How does an antibody hold a surface where opposite charges sit side by side? On this part of the archaeal large ribosomal subunit protein uL23, an acid-rich helix ends in a loop, with lysines nearby, so a charge that suits one spot may be repelled at the next. All structures and binding outcomes here come from computation, not measurement.

Target: MKVKMILKRPVASEKAVLEMEKNVVYFIVDKNARKDEIKDEFEEIYGVKVEKVNTILTFKGEKKAMVRLSDKYKAEDIATKLGIV

Starting antibody Fv: VH: DVQLQESGPSLVKPSQTLSLTCSVTGDSISNRSWSWIRKFPGNRLEYMGYVSSIGITGYNPSLKSRISITRDTSKNQYYLDLNSVTTEDTATYYCANYLLRYWGQGTLVTVSA VL: DIVLTQSPATLSVTPGNSVSLSCRASQSVGTYLHWYQQKSHESPRLLIKYASNRMSGIPSRFRGRGRGTRFRLSINSVETEDFGMYFCQQSKTPIFTFGGGTKLEIK

Computed backbone of the complex, before any changes:
Amino acid sequence: MKVKMILKRPVASEKAVLEMEKNVVYFIVDKNARKDEIKDEFEEIYGVKVEKVNTILTFKGEKKAMVRLSDKYKAEDIATKLGIV
Amino acid sequence: DVQLQESGPSLVKPSQTLSLTCSVTGDSISNRSWSWIRKFPGNRLEYMGYVSSIGITGYNPSLKSRISITRDTSKNQYYLDLNSVTTEDTATYYCANYLLRYWGQGTLVTVSA
Amino acid sequence: DIVLTQSPATLSVTPGNSVSLSCRASQSVGTYLHWYQQKSHESPRLLIKYASNRMSGIPSRFRGRGRGTRFRLSINSVETEDFGMYFCQQSKTPIFTFGGGTKLEIK
Repeated sequence: MKVKMILKRPVASEKAVLEMEKNVVYFIVDKNARKDEIKDEFEEIYGVKVEKVNTILTFKGEKKAMVRLSDKYKAEDIATKLGIV
Repeated sequence: DVQLQESGPSLVKPSQTLSLTCSVTGDSISNRSWSWIRKFPGNRLEYMGYVSSIGITGYNPSLKSRISITRDTSKNQYYLDLNSVTTEDTATYYCANYLLRYWGQGTLVTVSA
Repeated sequence: DIVLTQSPATLSVTPGNSVSLSCRASQSVGTYLHWYQQKSHESPRLLIKYASNRMSGIPSRFRGRGRGTRFRLSINSVETEDFGMYFCQQSKTPIFTFGGGTKLEIK
């Protein structure tokens, strides 16, 4: 079975970097993606536990996901692997 | 289409290491996290552990001193090593993705003198 | 450690009748509870994710419900292809755990 491509790219804005202190990673995701689908794909790719996903629609019409990890994992470690920091 | 296939010995002697390979086709393993699960006689399922795309591993505490899950991205394979097996490790072993949506066919491993 | 207790262990049913399978968790898993079917000599098949979300290709006669510690899988008008083992699985905490299973068999 082919896995759906929901996560598009990480966000490295000033706000996104500051939110890493709260253990949150920002991603642009498929605009039709549900929070549970975003959580699933994030956990599937990175092997971490996602505590919560929030989403907003940007004024450019993209969906931005704010993915908070459980305290066992650090957003910084994922961001480093992604080249954001 | 992503497919998973287990391979390895069907018979292992007590005290030896059980080593299994999961071969993945249809996608690269480097971008996903992968699991091993086993089913004992009597239909009890046990999650054994996983390895992630970024090197994180998680092992069932009941196995953590004996289990190792590794991967070789150049071969698109990942592996299970379970040390010091006993007859209680007789089970059907499955590879699967992290969230357990895609499963291999399973391979029966019997631990017997 | 989250223990999942499934009941009944065995459920005998005549095709055409409806059944309900129970899964209880030792502590809350929210909606992070999933249902699998496993027929003889096959790998487990994910039926329902997150308590109630039926996977693509799963017949509508399968319905899941529940939240927290109490979950049920309903099968309306059981068909002969439905006989086999059913497992619940939690993903609230690593390491994931499975229930002991319910065997659905022909009466």

Numbering is sequential along each chain. Binder residues are marked VH or VL; unmarked residues are the target's.

Q: Would phenylalanine in place of VH Arg32, with arginine in place of VL Tyr50, strengthen the predicted grip?

A: No, it stays roughly where it was, and neither mutation is kept. VH Phe32 lies against Glu44 and Ile45 instead of Val3. VL Arg50 trades a hydrogen bond to Asp40 for salt bridges to Asp36 and Asp40. Hydrogen bonds from VH Ser33 and VH Tyr50 to the target backbone disappear, perhaps cancelling any gain.

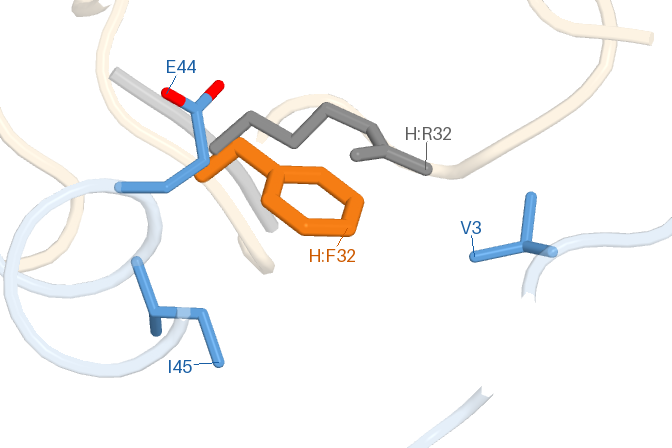
Phenylalanine in place of VH Arg32 near Val3, Glu44 and Ile45, with old side chain gray, new orange and target residues blue. Throughout, dashed lines are the polar contacts of just the one model drawn; some don't hold up in repeat predictions, and the text doesn't count them.

Q: What is predicted for binding with valine in place of VH Ile54 and arginine in place of VL Asn53?

A: Decline. The mutant has no reliable pose and is dropped. VH Ile54, in CDR-H2, rests against Tyr46, Ile78 and Lys81, a patch that shorter valine may fill less well. VL Asn53 has no lasting contact, though arginine there could still contribute to the loss.

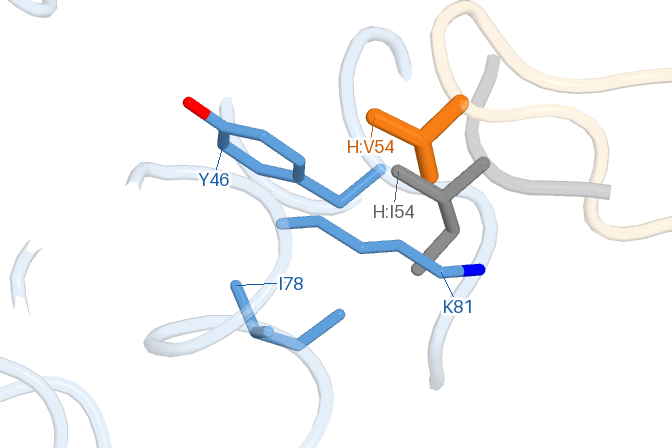
Valine in place of VH Ile54, with Tyr46, Ile78 and Lys81.

Q: Are threonine in place of VL Asn53 and asparagine in place of VL Ser91 an improvement or a liability?

A: They improve predicted binding, making this the best design so far. The contacts do not show why: VL position 53 stays clear of the target, and VL position 91 keeps its backbone hydrogen bond to the target's Lys49.

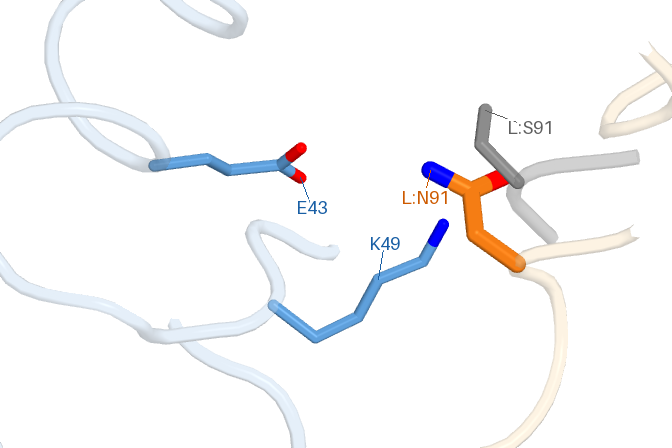
Asparagine in place of VL Ser91, with the target's Glu43 and Lys49.

Q: Do serine in place of VH Asn31, aspartate in place of VL Asn91 and serine in place of VL Thr93 do anything to binding?

A: Yes, they strengthen it in the model, and all three carry forward. VL Asp91, in CDR-L3, forms a salt bridge with the target's Lys49, and VH Tyr98 gains contact with Val48. VH Ser31 gives up a hydrogen bond to Lys4 and merely grazes Ile45, while VL Ser93 makes no stable contact. The charge pair is a plausible but untested cause.

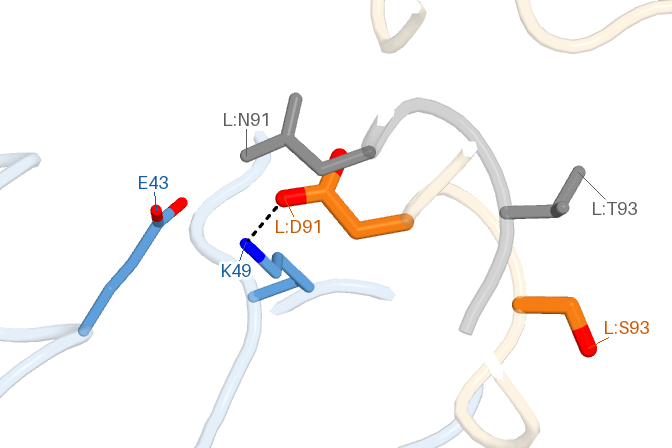
Aspartate in place of VL Asn91 and serine in place of VL Thr93, with the target's Glu43 and Lys49.

Q: How would valine in place of VH Arg32 and lysine in place of VH Ser33 change the interaction?

A: They would weaken it greatly, by prediction, leaving no credible pose. In the best design so far, VH Arg32 pairs with Glu44, and VH Ser33 hydrogen-bonds to the backbone of Glu44, Ile45 and Gly47. Valine cannot form the salt bridge, and lysine is probably too long to nestle against the helix end.

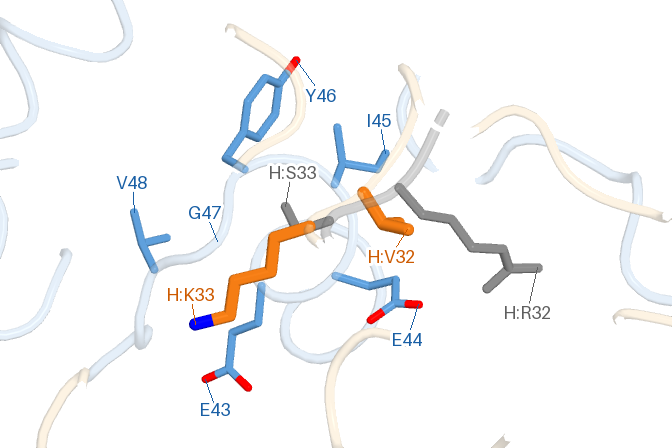
Valine in place of VH Arg32 and lysine in place of VH Ser33, laid onto the earlier pose beside Glu43 through Val48.

Q: Would histidine in place of VH Tyr98, phenylalanine in place of VL Tyr50 and leucine in place of VL Pro94 tighten the grip?

A: No, the predicted grip weakens and the pose shifts. VH Tyr98 spans Glu43, Glu44 and the loop from Gly47 to Lys49, whereas histidine reaches only Glu44. VL Phe50 lacks the hydroxyl that bonded to Asp40 and Glu43. VL Leu94 touches more residues than proline, apparently without compensating.

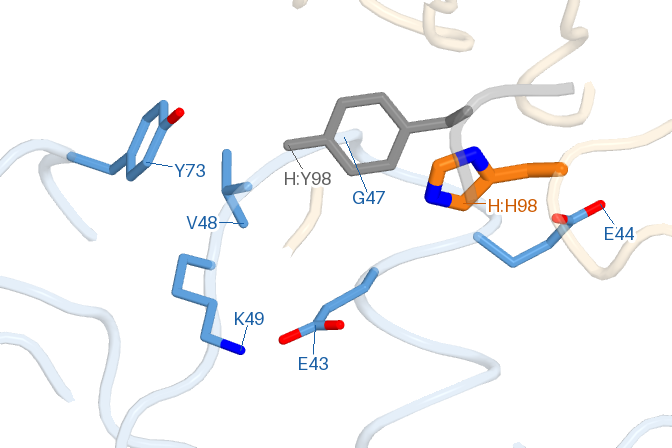
Histidine in place of VH Tyr98, with the target's Glu43, Glu44, Gly47, Val48, Lys49 and Tyr73.

Q: What verdict describes predicted binding with histidine in place of VH Ser52, tryptophan in place of VH Ile54 and tyrosine in place of VH Asn97?

A: Decline, and a steep one, with no dependable pose. VH Ser52 skims the helix end, VH Ile54 covers the Tyr46 patch, and VH Asn97 hydrogen-bonds to Glu44. Bulky rings may crowd these positions, though none can be blamed individually.

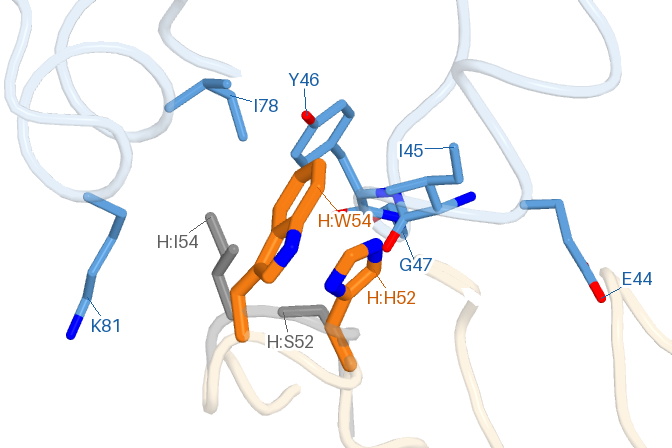
Histidine in place of VH Ser52 and tryptophan in place of VH Ile54, laid onto the earlier pose near Ile45, Tyr46, Ile78 and Lys81.

Q: Do asparagine in place of both VL Tyr32 and VL Asp91, and threonine in place of VL Ser93, help or hinder?

A: Neither; the mutant is predicted to be about neutral and is not kept. The tyrosine's contacts with Lys39 and Val50 go, as does the aspartate's salt bridge, but both asparagines hydrogen-bond to the target's Lys49. Neutral polar partners may serve that lysine adequately. VL Thr93 stays out of contact.

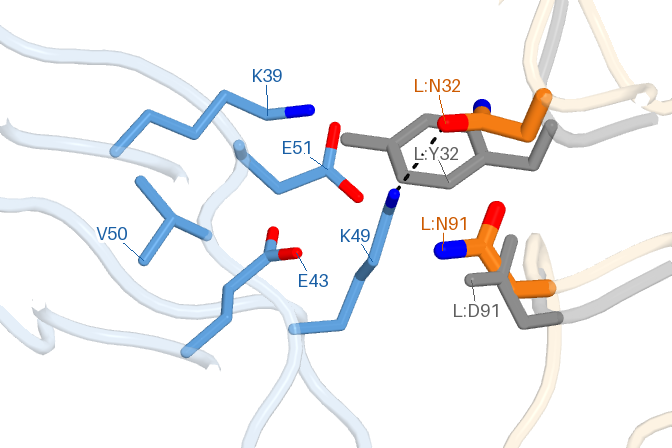
Asparagine in place of VL Tyr32 and VL Asp91, with the target's Lys39, Glu43, Lys49 and Val50.

Q: Do isoleucine in place of VH Leu99 and glutamate in place of VL Asp91 affect binding at all?

A: Yes, they sharply weaken predicted binding, and no trustworthy pose emerges. VH Leu99 lies against Asp40 and Glu44, with a backbone hydrogen bond to the latter. Isoleucine branches nearer the backbone and may fit poorly, while the longer glutamate may miss the target's Lys49 or approach Glu43.

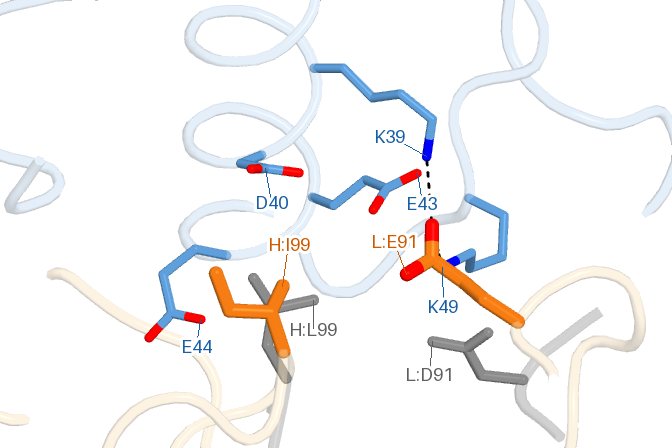
Isoleucine in place of VH Leu99 and glutamate in place of VL Asp91, with the target's Asp40, Glu43, Glu44 and Lys49.

Q: How would asparagine in place of VH Leu99 and lysine in place of VH Arg101 alter binding?

A: They are expected to weaken it. VH Asn99 retains the backbone bond to Glu44 but loses leucine's packing, and VH Lys101 fails to keep arginine's salt bridge to Asp40. Even on an acidic helix, shape and reach seem to matter alongside polarity.

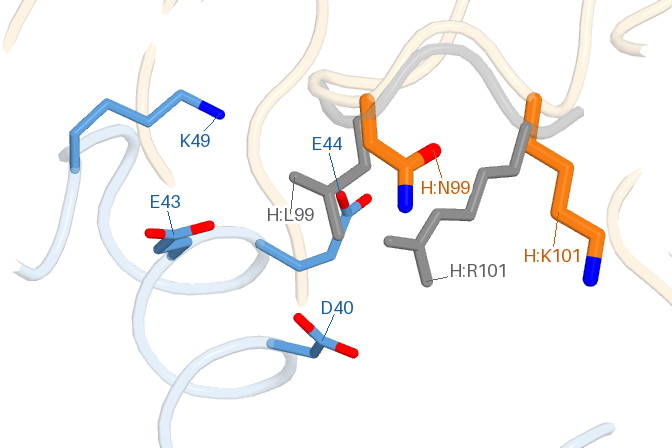
Asparagine in place of VH Leu99 and lysine in place of VH Arg101, with Asp40, Glu43 and Glu44.

Q: Would asparagine in place of VH Ser31 and serine in place of VL Asp91 strengthen the hold?

A: No, the predicted hold is far weaker, with no convincing pose. VH Ser31 hardly meets the target, but removing VL Asp91 removes a salt bridge to the target's Lys49. Both incoming residues were in the starting design, however, so the contacts do not explain so large a fall.

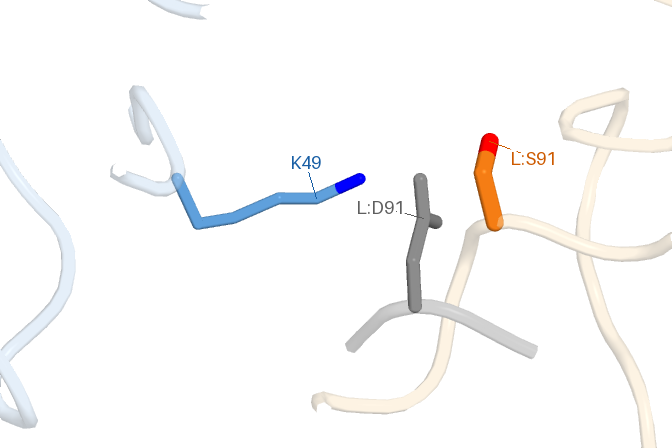
Serine in place of VL Asp91, with the target's Lys49.

Q: What follows for predicted binding from serine in place of VH Tyr98 and valine in place of VH Leu99?

A: Decline. It is large, and the pose is uncertain. These CDR-H3 neighbours cover the target from Asp40 to the following loop, and shrinking both probably removes too much contact surface.

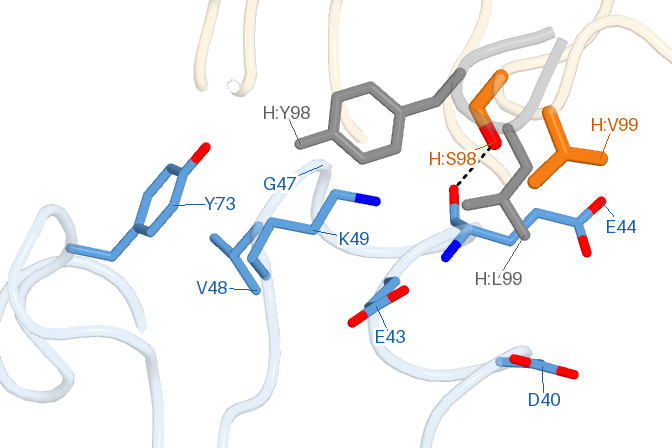
Serine in place of VH Tyr98 and valine in place of VH Leu99, with Asp40, Glu43, Glu44, Gly47 and Val48.

Q: Are asparagine in place of VH Ser31 and aspartate in place of VL Tyr32 an asset or a liability?

A: They improve predicted binding greatly, giving a new best design so far. VH Asn31 hydrogen-bonds to Lys4, and VH Arg32 gains contacts with Met1 and Val3. VL Asp32 gives up tyrosine's contacts with Lys39 and Val50 but joins VL Asp91 in salt-bridging the target's Lys49. These gains apparently outweigh VL Asp91 now lying close to the like-charged Glu43, though the two mutations' shares are unknown.

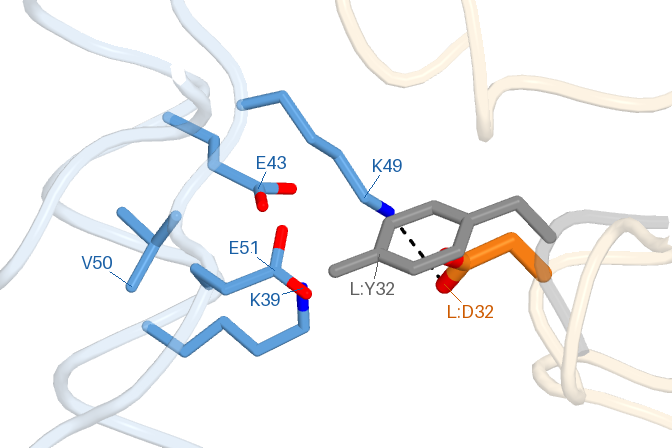
Aspartate in place of VL Tyr32, with the target's Lys39, Glu43, Lys49 and Val50.

Q: Do tyrosine in place of VL Asp32 and aspartate in place of VL Pro94 make any difference?

A: Yes, predicted binding is much weaker. VL Tyr32 returns to Lys39, giving up a salt bridge to the target's Lys49. VL Asp94 pairs with Lys72 but loses proline's contact with Tyr73, and the bond from VH Asn31 to Lys4 disappears. Salt bridges are evidently not interchangeable, although either mutation could be responsible.

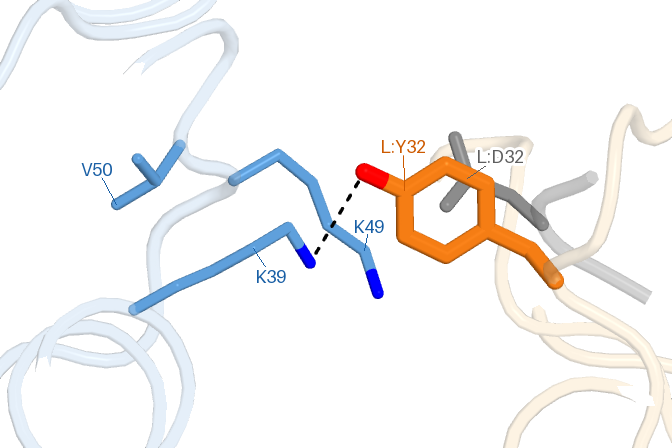
Tyrosine in place of VL Asp32, with the target's Lys39, Lys49 and Val50.

Q: How would aspartate in place of VH Asn31, tryptophan in place of VH Tyr98 and valine in place of VH Leu99 change the interaction?

A: They would weaken it, the model suggests. VH Asp31 gains a salt bridge to Lys4, but VH Trp98 no longer packs against Glu43 or Glu44, and VH Val99 loses Asp40. The hydrogen bonds to Glu44 from VH positions 97, 98 and 99 all vanish, probably costing more than the new pair supplies.

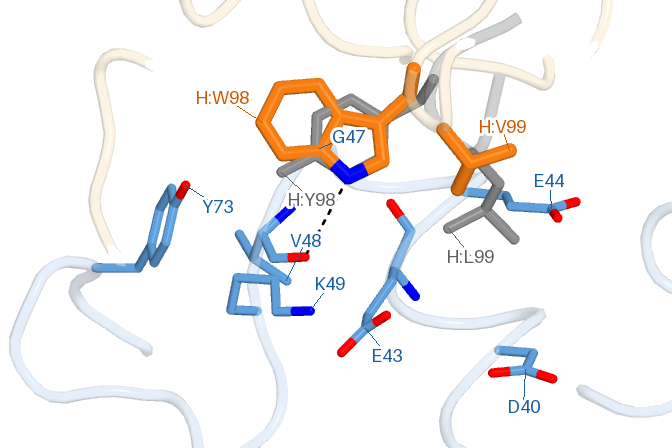
Tryptophan in place of VH Tyr98 and valine in place of VH Leu99, with Asp40, Glu43, Glu44, Gly47 and Val48.

The best design overall is predicted to bind far better than the start. Its VH ends up unchanged, while VL carries Asp32, Thr53, Asp91 and Ser93.

Final design: VH: DVQLQESGPSLVKPSQTLSLTCSVTGDSISNRSWSWIRKFPGNRLEYMGYVSSIGITGYNPSLKSRISITRDTSKNQYYLDLNSVTTEDTATYYCANYLLRYWGQGTLVTVSA VL: DIVLTQSPATLSVTPGNSVSLSCRASQSVGTDLHWYQQKSHESPRLLIKYASTRMSGIPSRFRGRGRGTRFRLSINSVETEDFGMYFCQQDKSPIFTFGGGTKLEIK

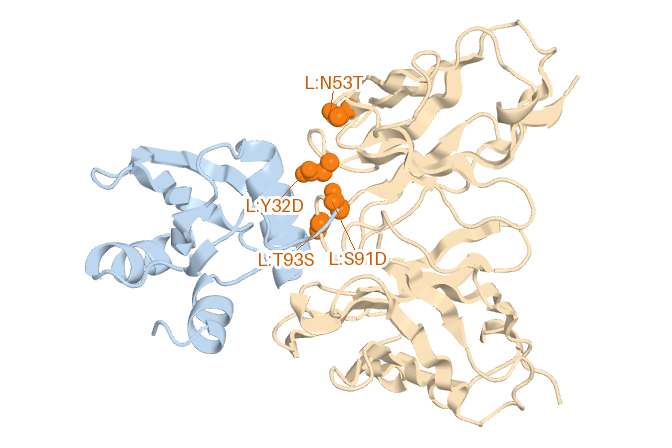
The final complex, with target pale blue, binder pale orange and side chains that differ from the start as orange spheres.

The predictions favor a close fit around the helix end at Glu44 to Gly47: small hydrogen-bonding side chains at VH Ser33, VH Ser53 and VH Asn97, an aromatic ring at VH Tyr98, and nonpolar packing from VH Leu99 and VH Ile54. Around that core, they favor VH Arg32 facing Glu44, VH Arg101 and the hydroxyl of VL Tyr50 facing Asp40, VH Asn31 facing Lys4, and short acids at VL positions 32 and 91 facing the target's Lys49.

They disfavor bulk against the helix end, replacing VH Tyr98 or VH Leu99, and adding charge pairs at the expense of existing packing and hydrogen bonds. Because every mutant combines mutations, these preferences for individual positions remain inferences.